# Antibody Fv design against a bacterial arsenate reductase

Target, arsenate reductase (glutaredoxin): MLKRIFNTSNELSKTIQLLGYNAEDLIRKNEAIFKEKYKGKSLRETEWVAAMIEHPKLMERPIVIGEKKAVVARPAEKLLELL

Starting Fv: VH: DVQLQESGPSLVKPSQTLSLTCSVTGDSIDNYNWSWIRKFPGNRLEYMGYVNDEGDALYNPSLKSRISITRDTSKNQYYLDLNSVTTEDTATYYCANLSLSYWGQGTLVTVSA VL: DIVLTQSPATLSVTPGNSVSLSCRASQSVEDLLHWYQQKSHESPRLLIKFASTLESGIPSRFSGSGSGTDFTLSINSVETEDFGMYFCQQSLDMPYTFGGGTKLEIK

This is the structural model for those sequences.
Amino acid sequence: MLKRIFNTSNELSKTIQLLGYNAEDLIRKNEAIFKEKYKGKSLRETEWVAAMIEHPKLMERPIVIGEKKAVVARPAEKLLELL
Amino acid sequence: DVQLQESGPSLVKPSQTLSLTCSVTGDSIDNYNWSWIRKFPGNRLEYMGYVNDEGDALYNPSLKSRISITRDTSKNQYYLDLNSVTTEDTATYYCANLSLSYWGQGTLVTVSA
Amino acid sequence: DIVLTQSPATLSVTPGNSVSLSCRASQSVEDLLHWYQQKSHESPRLLIKFASTLESGIPSRFSGSGSGTDFTLSINSVETEDFGMYFCQQSLDMPYTFGGGTKLEIK
């Protein structure tokens, strides 16, 4: 299943677990919003998740969700990891 | 800094559609997800739903057949439409970002014959 | 829906004394519980985010604690401008829900 948008912190947290990530690993640190509001801050896991829910541009997208794991689909050949 | 302002009619007749606009200044609406909240007489707050950066919305199930939240990036605005209103929809309506850290001033909408 | 139950409904206090307000969730919301103040004819104002993080610009006499289902907002040495309504709100799942509020009033 391809996801560009997560509707709740609960949904995104479950997907991060399937990715095998910490939430910060999904953050796009080159975005202006990261540099303005988040650079240099020490946030808890749930706070990073909430930041990505609030600021969609902050999150690496899209994410492909399989039965037992997920991958960030960049580049597209990353999809082979679901096999 | 981000500023929000609700606009629309203060009086709506039963069975009509309540339509509100939220004007956003100080940042692009593409940077956030955007919410509508209402406060009933008696201090009860209800989260109505939000629209995301791709224009898709998620609604409180209590309202899903009557509510529409949309946005217009070129105007930096987003909107609430609530259909088939009754006197029970009388409330102060607020726009806010998804984390509810920025709020508009609120606009009272009275539904009365 | 996740139900948030606030207590007490009304709390009377003499300025200078400290108070604690309770919010209990019907299921765990982790630390995704936030506190708002709303004075008459004003919009809600975020005080505490993520159970215990003070929002920028909020006086340090406000603090929050708890996780899971039991949360507390504390106001150390209440000032006259603190009187009004206080709401908790959860952001774990949709729809977001609010508590019924605690009215803080002068004794």

The site comprised a helical face of the target running from T46 to P56, the neighboring R44, and an N-terminal stretch from R4 to N10. Initially, the heavy chain engaged target I53 to K57, R61, R4, I5 and N7, while the light chain met target T8, N10 and R44 to A50. Numbering is sequential along each chain and follows no antibody scheme. All structures were computed, so every binding effect is a prediction and none was measured.

## Trial 1

Relative to the starting design, heavy S101→I with light S52→R was predicted to make the Fv a better binder. Heavy 101 had no lasting target contact in either form. Light S52 had only grazed target R44, whereas arginine lay against it. Arginines can stack despite their like charges, which may have helped, although neither edit was isolated. Heavy N31 lost its hydrogen bond to target K57. Both edits were carried forward.

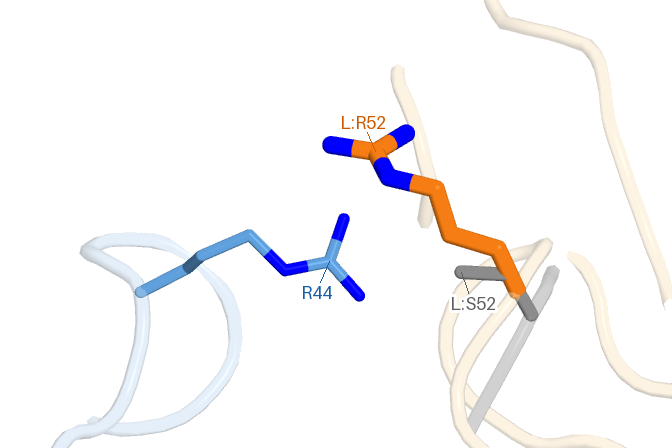
Light S52→R beside target R44, with the old side chain gray, the new one orange and target residues blue. Each close-up shows one of several predicted models, with close polar atoms joined by dashes; some don't hold up in repeat predictions, and the text doesn't count them.

## Trial 2

The predicted outcome of heavy D53→Y, heavy E54→L and light E30→L was a gain in binding. Heavy Y53 kept the aspartate's contact with target P56, reached K57 and hydrogen-bonded to E60. Heavy L54 gave up a salt bridge with target R4 and only brushed I5 and E60, while light 30 remained marginal at target T46. The tyrosine's reach, or the removal of acids near target E60, may have outweighed the lost salt bridge. All three edits were kept.

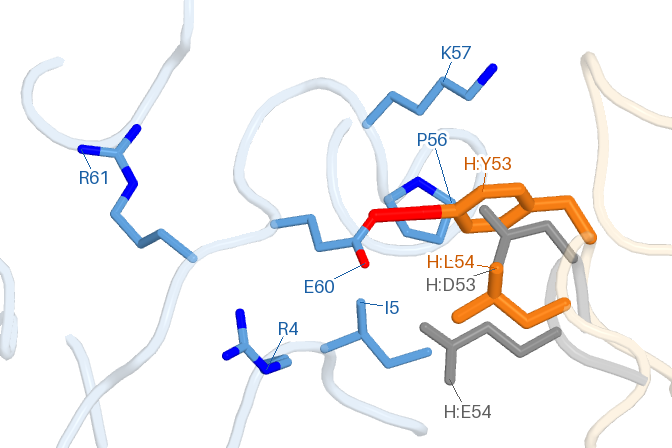
Heavy D53→Y and E54→L with target R4, I5, P56, K57, E60 and R61.

## Trial 3

Heavy L58→P, L98→V and S99→R were assessed together; the modeled binder fell far short of the running best. Proline still touched target N7. The shorter V98 lost target I53, though its backbone bonded to E54. Arginine at heavy 99 kept a backbone bond to target E54 but lost the serine's side-chain bond, suggesting that complementary charge could not replace a well-placed hydroxyl. The edits were discarded.

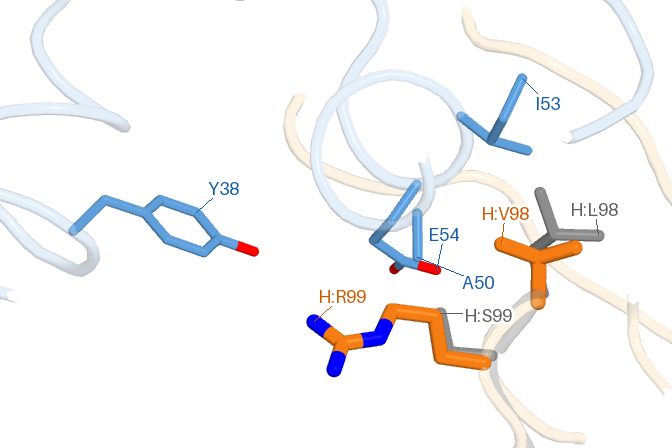
Heavy S99→R and L98→V with target Y38, A50, I53 and E54.

## Trial 4

For heavy L58→Q with light L92→I, the computed outcome against the running best was a loss. Glutamine met target N7 as leucine had. Light I92 preserved the backbone pairing with target N10 but no longer rested against that residue, perhaps because isoleucine branches closer to the backbone. Neither edit was kept.

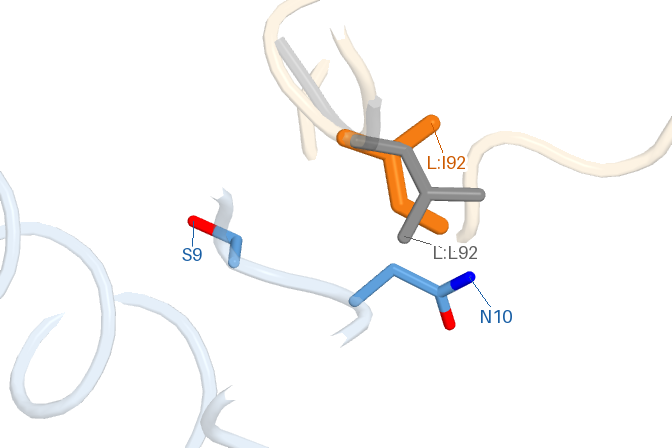
Light L92→I with target S9 and N10.

## Trial 5

Compared with the running best, heavy N33→L with light L32→F was predicted to strengthen binding. Heavy L33 lost the asparagine's bond to the target I53 backbone but retained the E54 backbone bond and P56 contact. Light L32 had touched only target T46; phenylalanine also covered S9 and V49, plausibly filling space between them. Light F50 gained contact with target T46 and light L92 paired with the target S9 backbone, although light D31 lost its bond to T46. Both edits entered the running best.

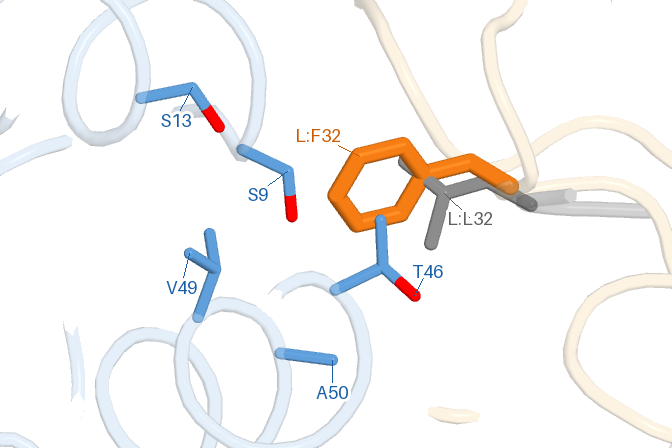
Light L32→F with target S9, S13, T46, V49 and A50.

## Trial 6

The modeled result of heavy L33→Y and light F50→Y was a large loss of binding. Heavy Y33 stayed against target P56 but lost the backbone bond to E54, and light Y50 lost target T46. Heavy N31, Y32 and N97 also shed contacts with target H55 or E54, suggesting that a bulky ring at heavy 33 displaced its neighbors. The running best was retained.

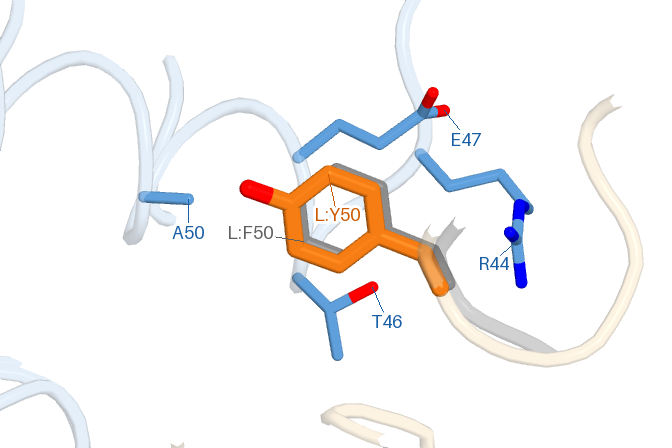
Light F50→Y with target R44, T46, E47 and A50.

## Trial 7

With heavy L98→F and light D93→S, the Fv was predicted to underperform the running best by a wide margin. Heavy F98 still touched target I53 and E54 but lost its backbone bond to E54, as did heavy L33. Light S93 gave up the aspartate's hydrogen bonds to target T8 and N10. Polar anchoring thus thinned on both chains, and either edit could have been responsible. Both were dropped.

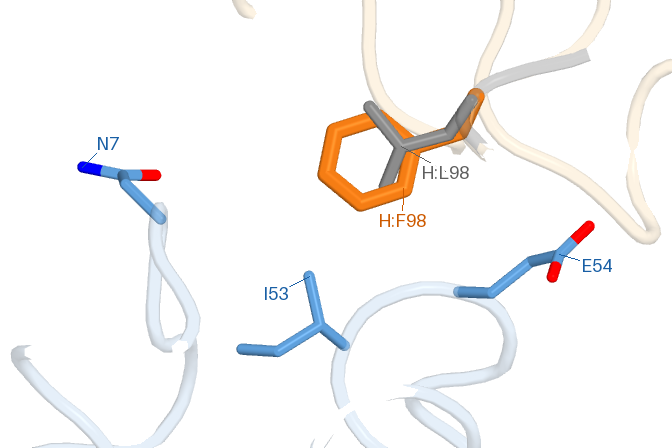
Heavy L98→F with target N7, I53 and E54.

## Trial 8

For heavy N31→S, heavy N97→R and light R52→D, the predicted outcome against the running best was a large loss. Heavy S31 lost the backbone bond to target H55. Heavy R97 abandoned target E54 and sat near the similarly charged K37. Light D52 formed a salt bridge with target R44, which apparently could not offset these changes or the loss of contacts from heavy L33 and Y50. None was kept.

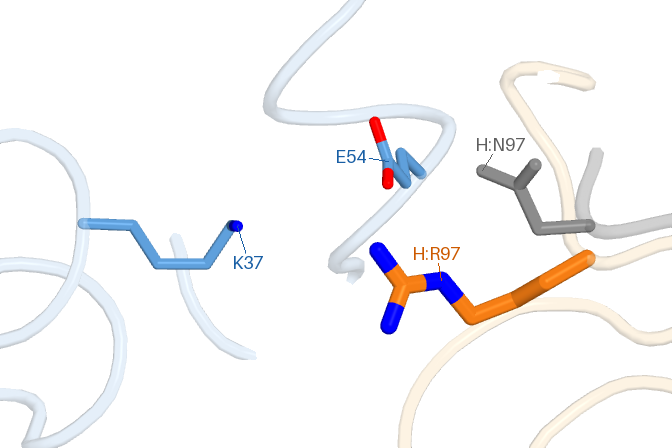
Heavy N97→R with target K37 and E54.

## Trial 9

Relative to the running best, light F50→S with light D93→V was expected to yield a much poorer binder. The phenylalanine had covered target T46, E47 and A50, with a backbone bond to R44; serine offered only a hydrogen bond to T46, probably leaving the helix face exposed. Light V93 touched target N10, but its nonpolar side chain could not reproduce the bonds to T8 and N10. Both edits were set aside.

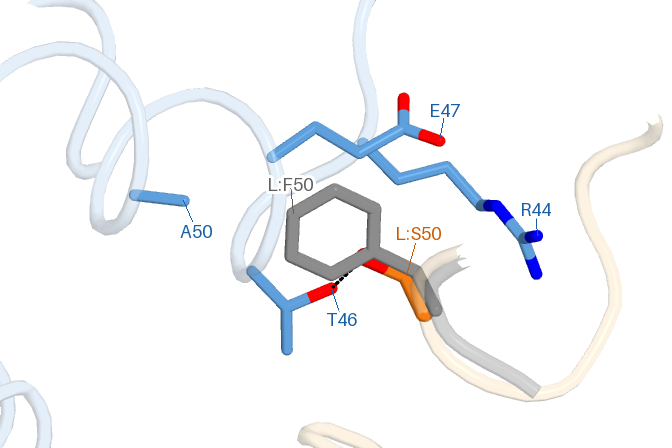
Light F50→S with target R44, T46, E47 and A50.

## Trial 10

The computed effect of heavy Y32→R and Y50→I was a steep drop in binding. Y32 had hydrogen-bonded to target K37 and lain against E54 and H55. Arginine made a salt bridge with target E54 but lost H55 and brought positive charge near K37. Isoleucine, shorter and lacking a hydroxyl, lost Y50's bonds to target N7. The running best stood.

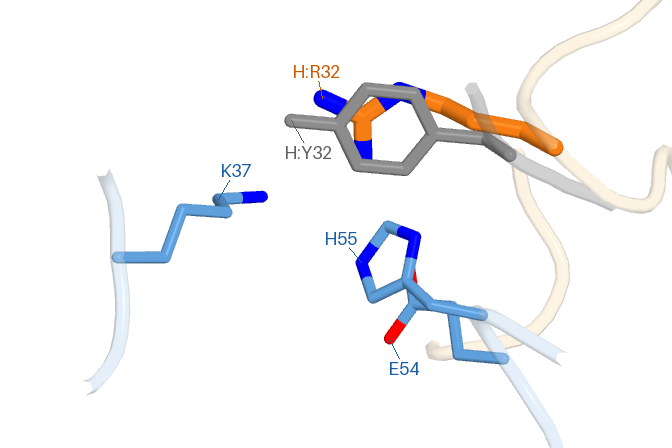
Heavy Y32→R with target K37, E54 and H55.

## Trial 11

Heavy Y53→L, L58→S and L98→F were assessed next; the modeled binder performed far below the running best. L53 retained target P56 but could not hydrogen-bond to E60, and S58 no longer reached target N7. As in trial 7, F98 lost the backbone bond to target E54, suggesting that the ring fitted this position poorly. The edits were not retained.

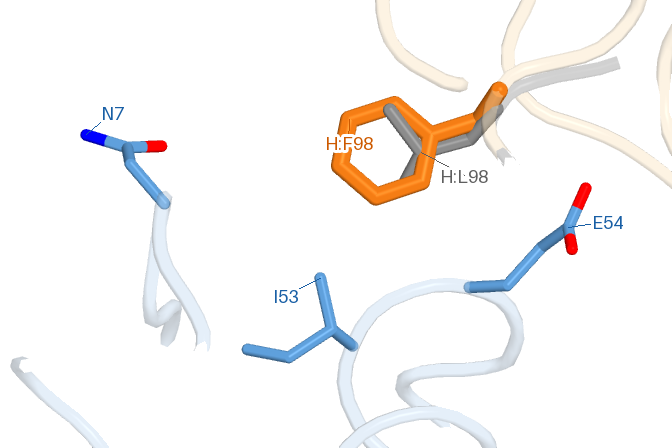
Heavy L98→F with target N7, I53 and E54.

## Trial 12

For heavy Y50→M with light F32→Y, the predicted outcome against the running best was a loss. Light Y32 preserved the ring's contacts and added a hydrogen bond to target S13. Heavy M50, however, disengaged from target N7, and heavy Y53 lost its bond to target E60. These losses may have masked any benefit from the new hydroxyl. Both edits were discarded.

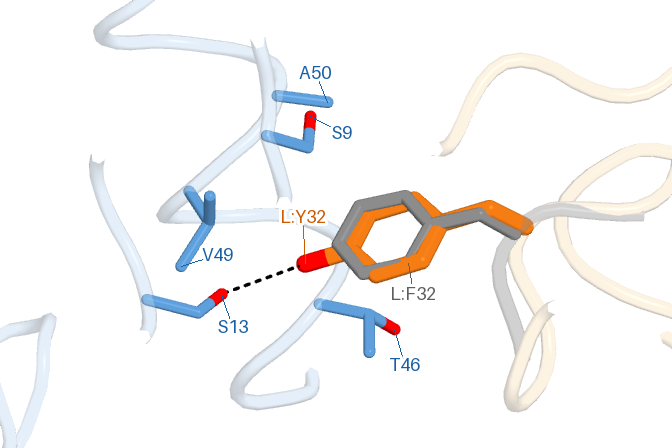
Light F32→Y with target S9, S13, T46, V49 and A50.

## Trial 13

Against the running best, heavy Y50→N with light F50→W was predicted to weaken binding greatly. Asparagine, though polar, seemed too short to reach target N7. Tryptophan gained a hydrogen bond to target E47 but lost T46, while light D31 and R52 lost their close contacts with target T46 and R44, respectively. The larger ring may have crowded this patch. Neither edit was adopted.

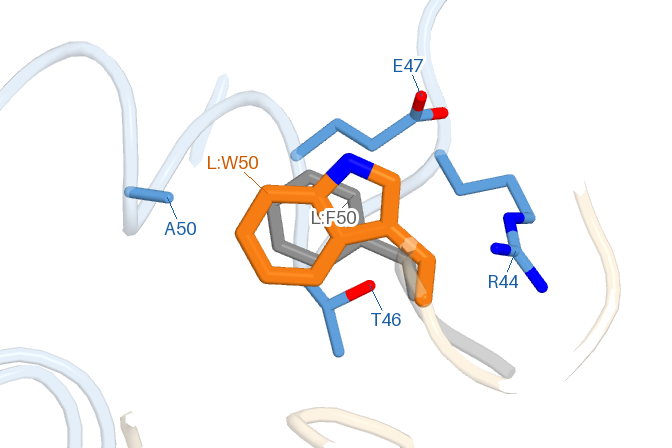
Light F50→W with target R44, T46, E47 and A50.

## Trial 14

The expected outcome of heavy L33→M and light D93→S was a large loss of binding. Like tyrosine earlier, heavy M33 kept target P56 but lost the backbone bond to E54. Light S93 again failed to bond to target T8 and N10, and light L92 lost its backbone pairing with target S9. The running best was unchanged.

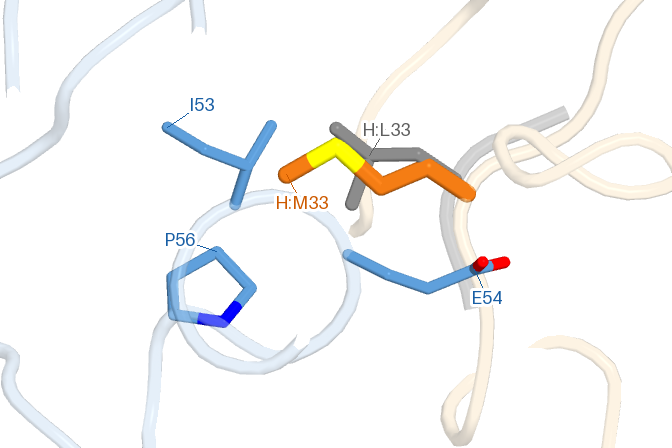
Heavy L33→M with target I53, E54 and P56.

## Trial 15

With heavy Y32→V, heavy S99→T and light S91→A, the modeled Fv trailed the running best by far. Heavy V32 retained target E54 but lost K37 and H55. Heavy T99 kept a hydroxyl yet lost the serine's bonds to target E54, possibly because its methyl altered the geometry. Heavy L33 also lost target E54 and P56, whereas light 91 merely skimmed target S9 throughout. All three edits were dropped.

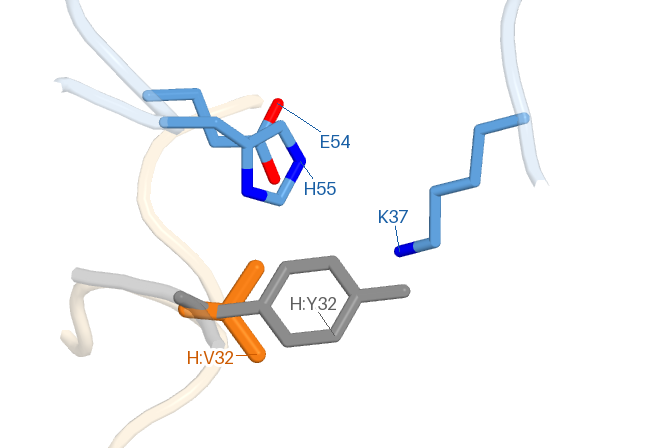
Heavy Y32→V with target K37, E54 and H55.

## Trial 16

For heavy Y50→Q with light R52→D, the computed outcome against the running best was a loss. Glutamine only grazed target N7, without the tyrosine's hydrogen bonds. Light D52 again replaced the arginine contact with a salt bridge to target R44, but the pairing of edits left its own effect unresolved. Neither was kept.

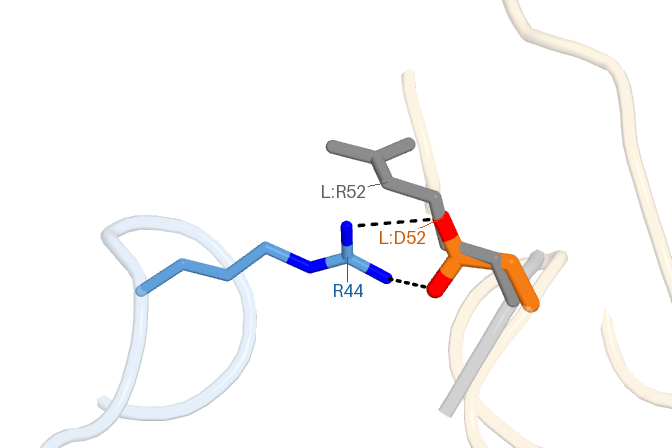
Light R52→D with target R44.

## The final design and what the predictions favored

The overall best design emerged from trial 5 and carried heavy N33→L, D53→Y, E54→L and S101→I, with light E30→L, L32→F and S52→R. It was predicted to bind far better than the starting Fv, with a confidently modeled interface.

Final Fv: VH: DVQLQESGPSLVKPSQTLSLTCSVTGDSIDNYLWSWIRKFPGNRLEYMGYVNYLGDALYNPSLKSRISITRDTSKNQYYLDLNSVTTEDTATYYCANLSLIYWGQGTLVTVSA VL: DIVLTQSPATLSVTPGNSVSLSCRASQSVLDFLHWYQQKSHESPRLLIKFARTLESGIPSRFSGSGSGTDFTLSINSVETEDFGMYFCQQSLDMPYTFGGGTKLEIK

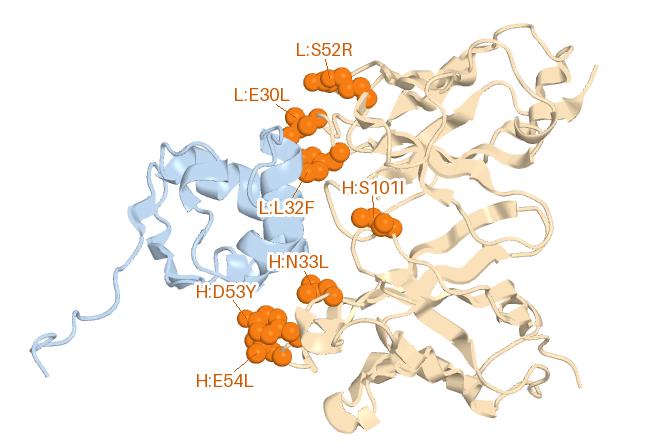
The final complex, with the target pale blue, the binder pale orange and side chains differing from the start as orange spheres.

Because edits always came in groups, the preferences at individual positions remained inferences. The predictions favored a close hydrogen-bond network around target E54, supplied by heavy N97, a small S99 and the backbones of leucines at heavy 33 and 98. Tyrosines suited the surrounding polar groups: heavy Y32 at target K37 and H55, heavy Y50 at target N7, and heavy Y53 at target P56 and E60.

On the light chain, the models favored aromatic cover from F32 and F50 over target S9, T46, V49 and A50. Light L92 and D93 held target S9 and N10 and target T8 and N10, respectively, while light D31 paired with target R44, alongside light R52.

The predictions argued against arginine near target K37, larger or branched substitutes that disturbed the bonds to target E54, and replacement of heavy Y50, light F50 or light D93. New salt bridges and hydrogen bonds did not rescue predicted binding when these established contacts were lost.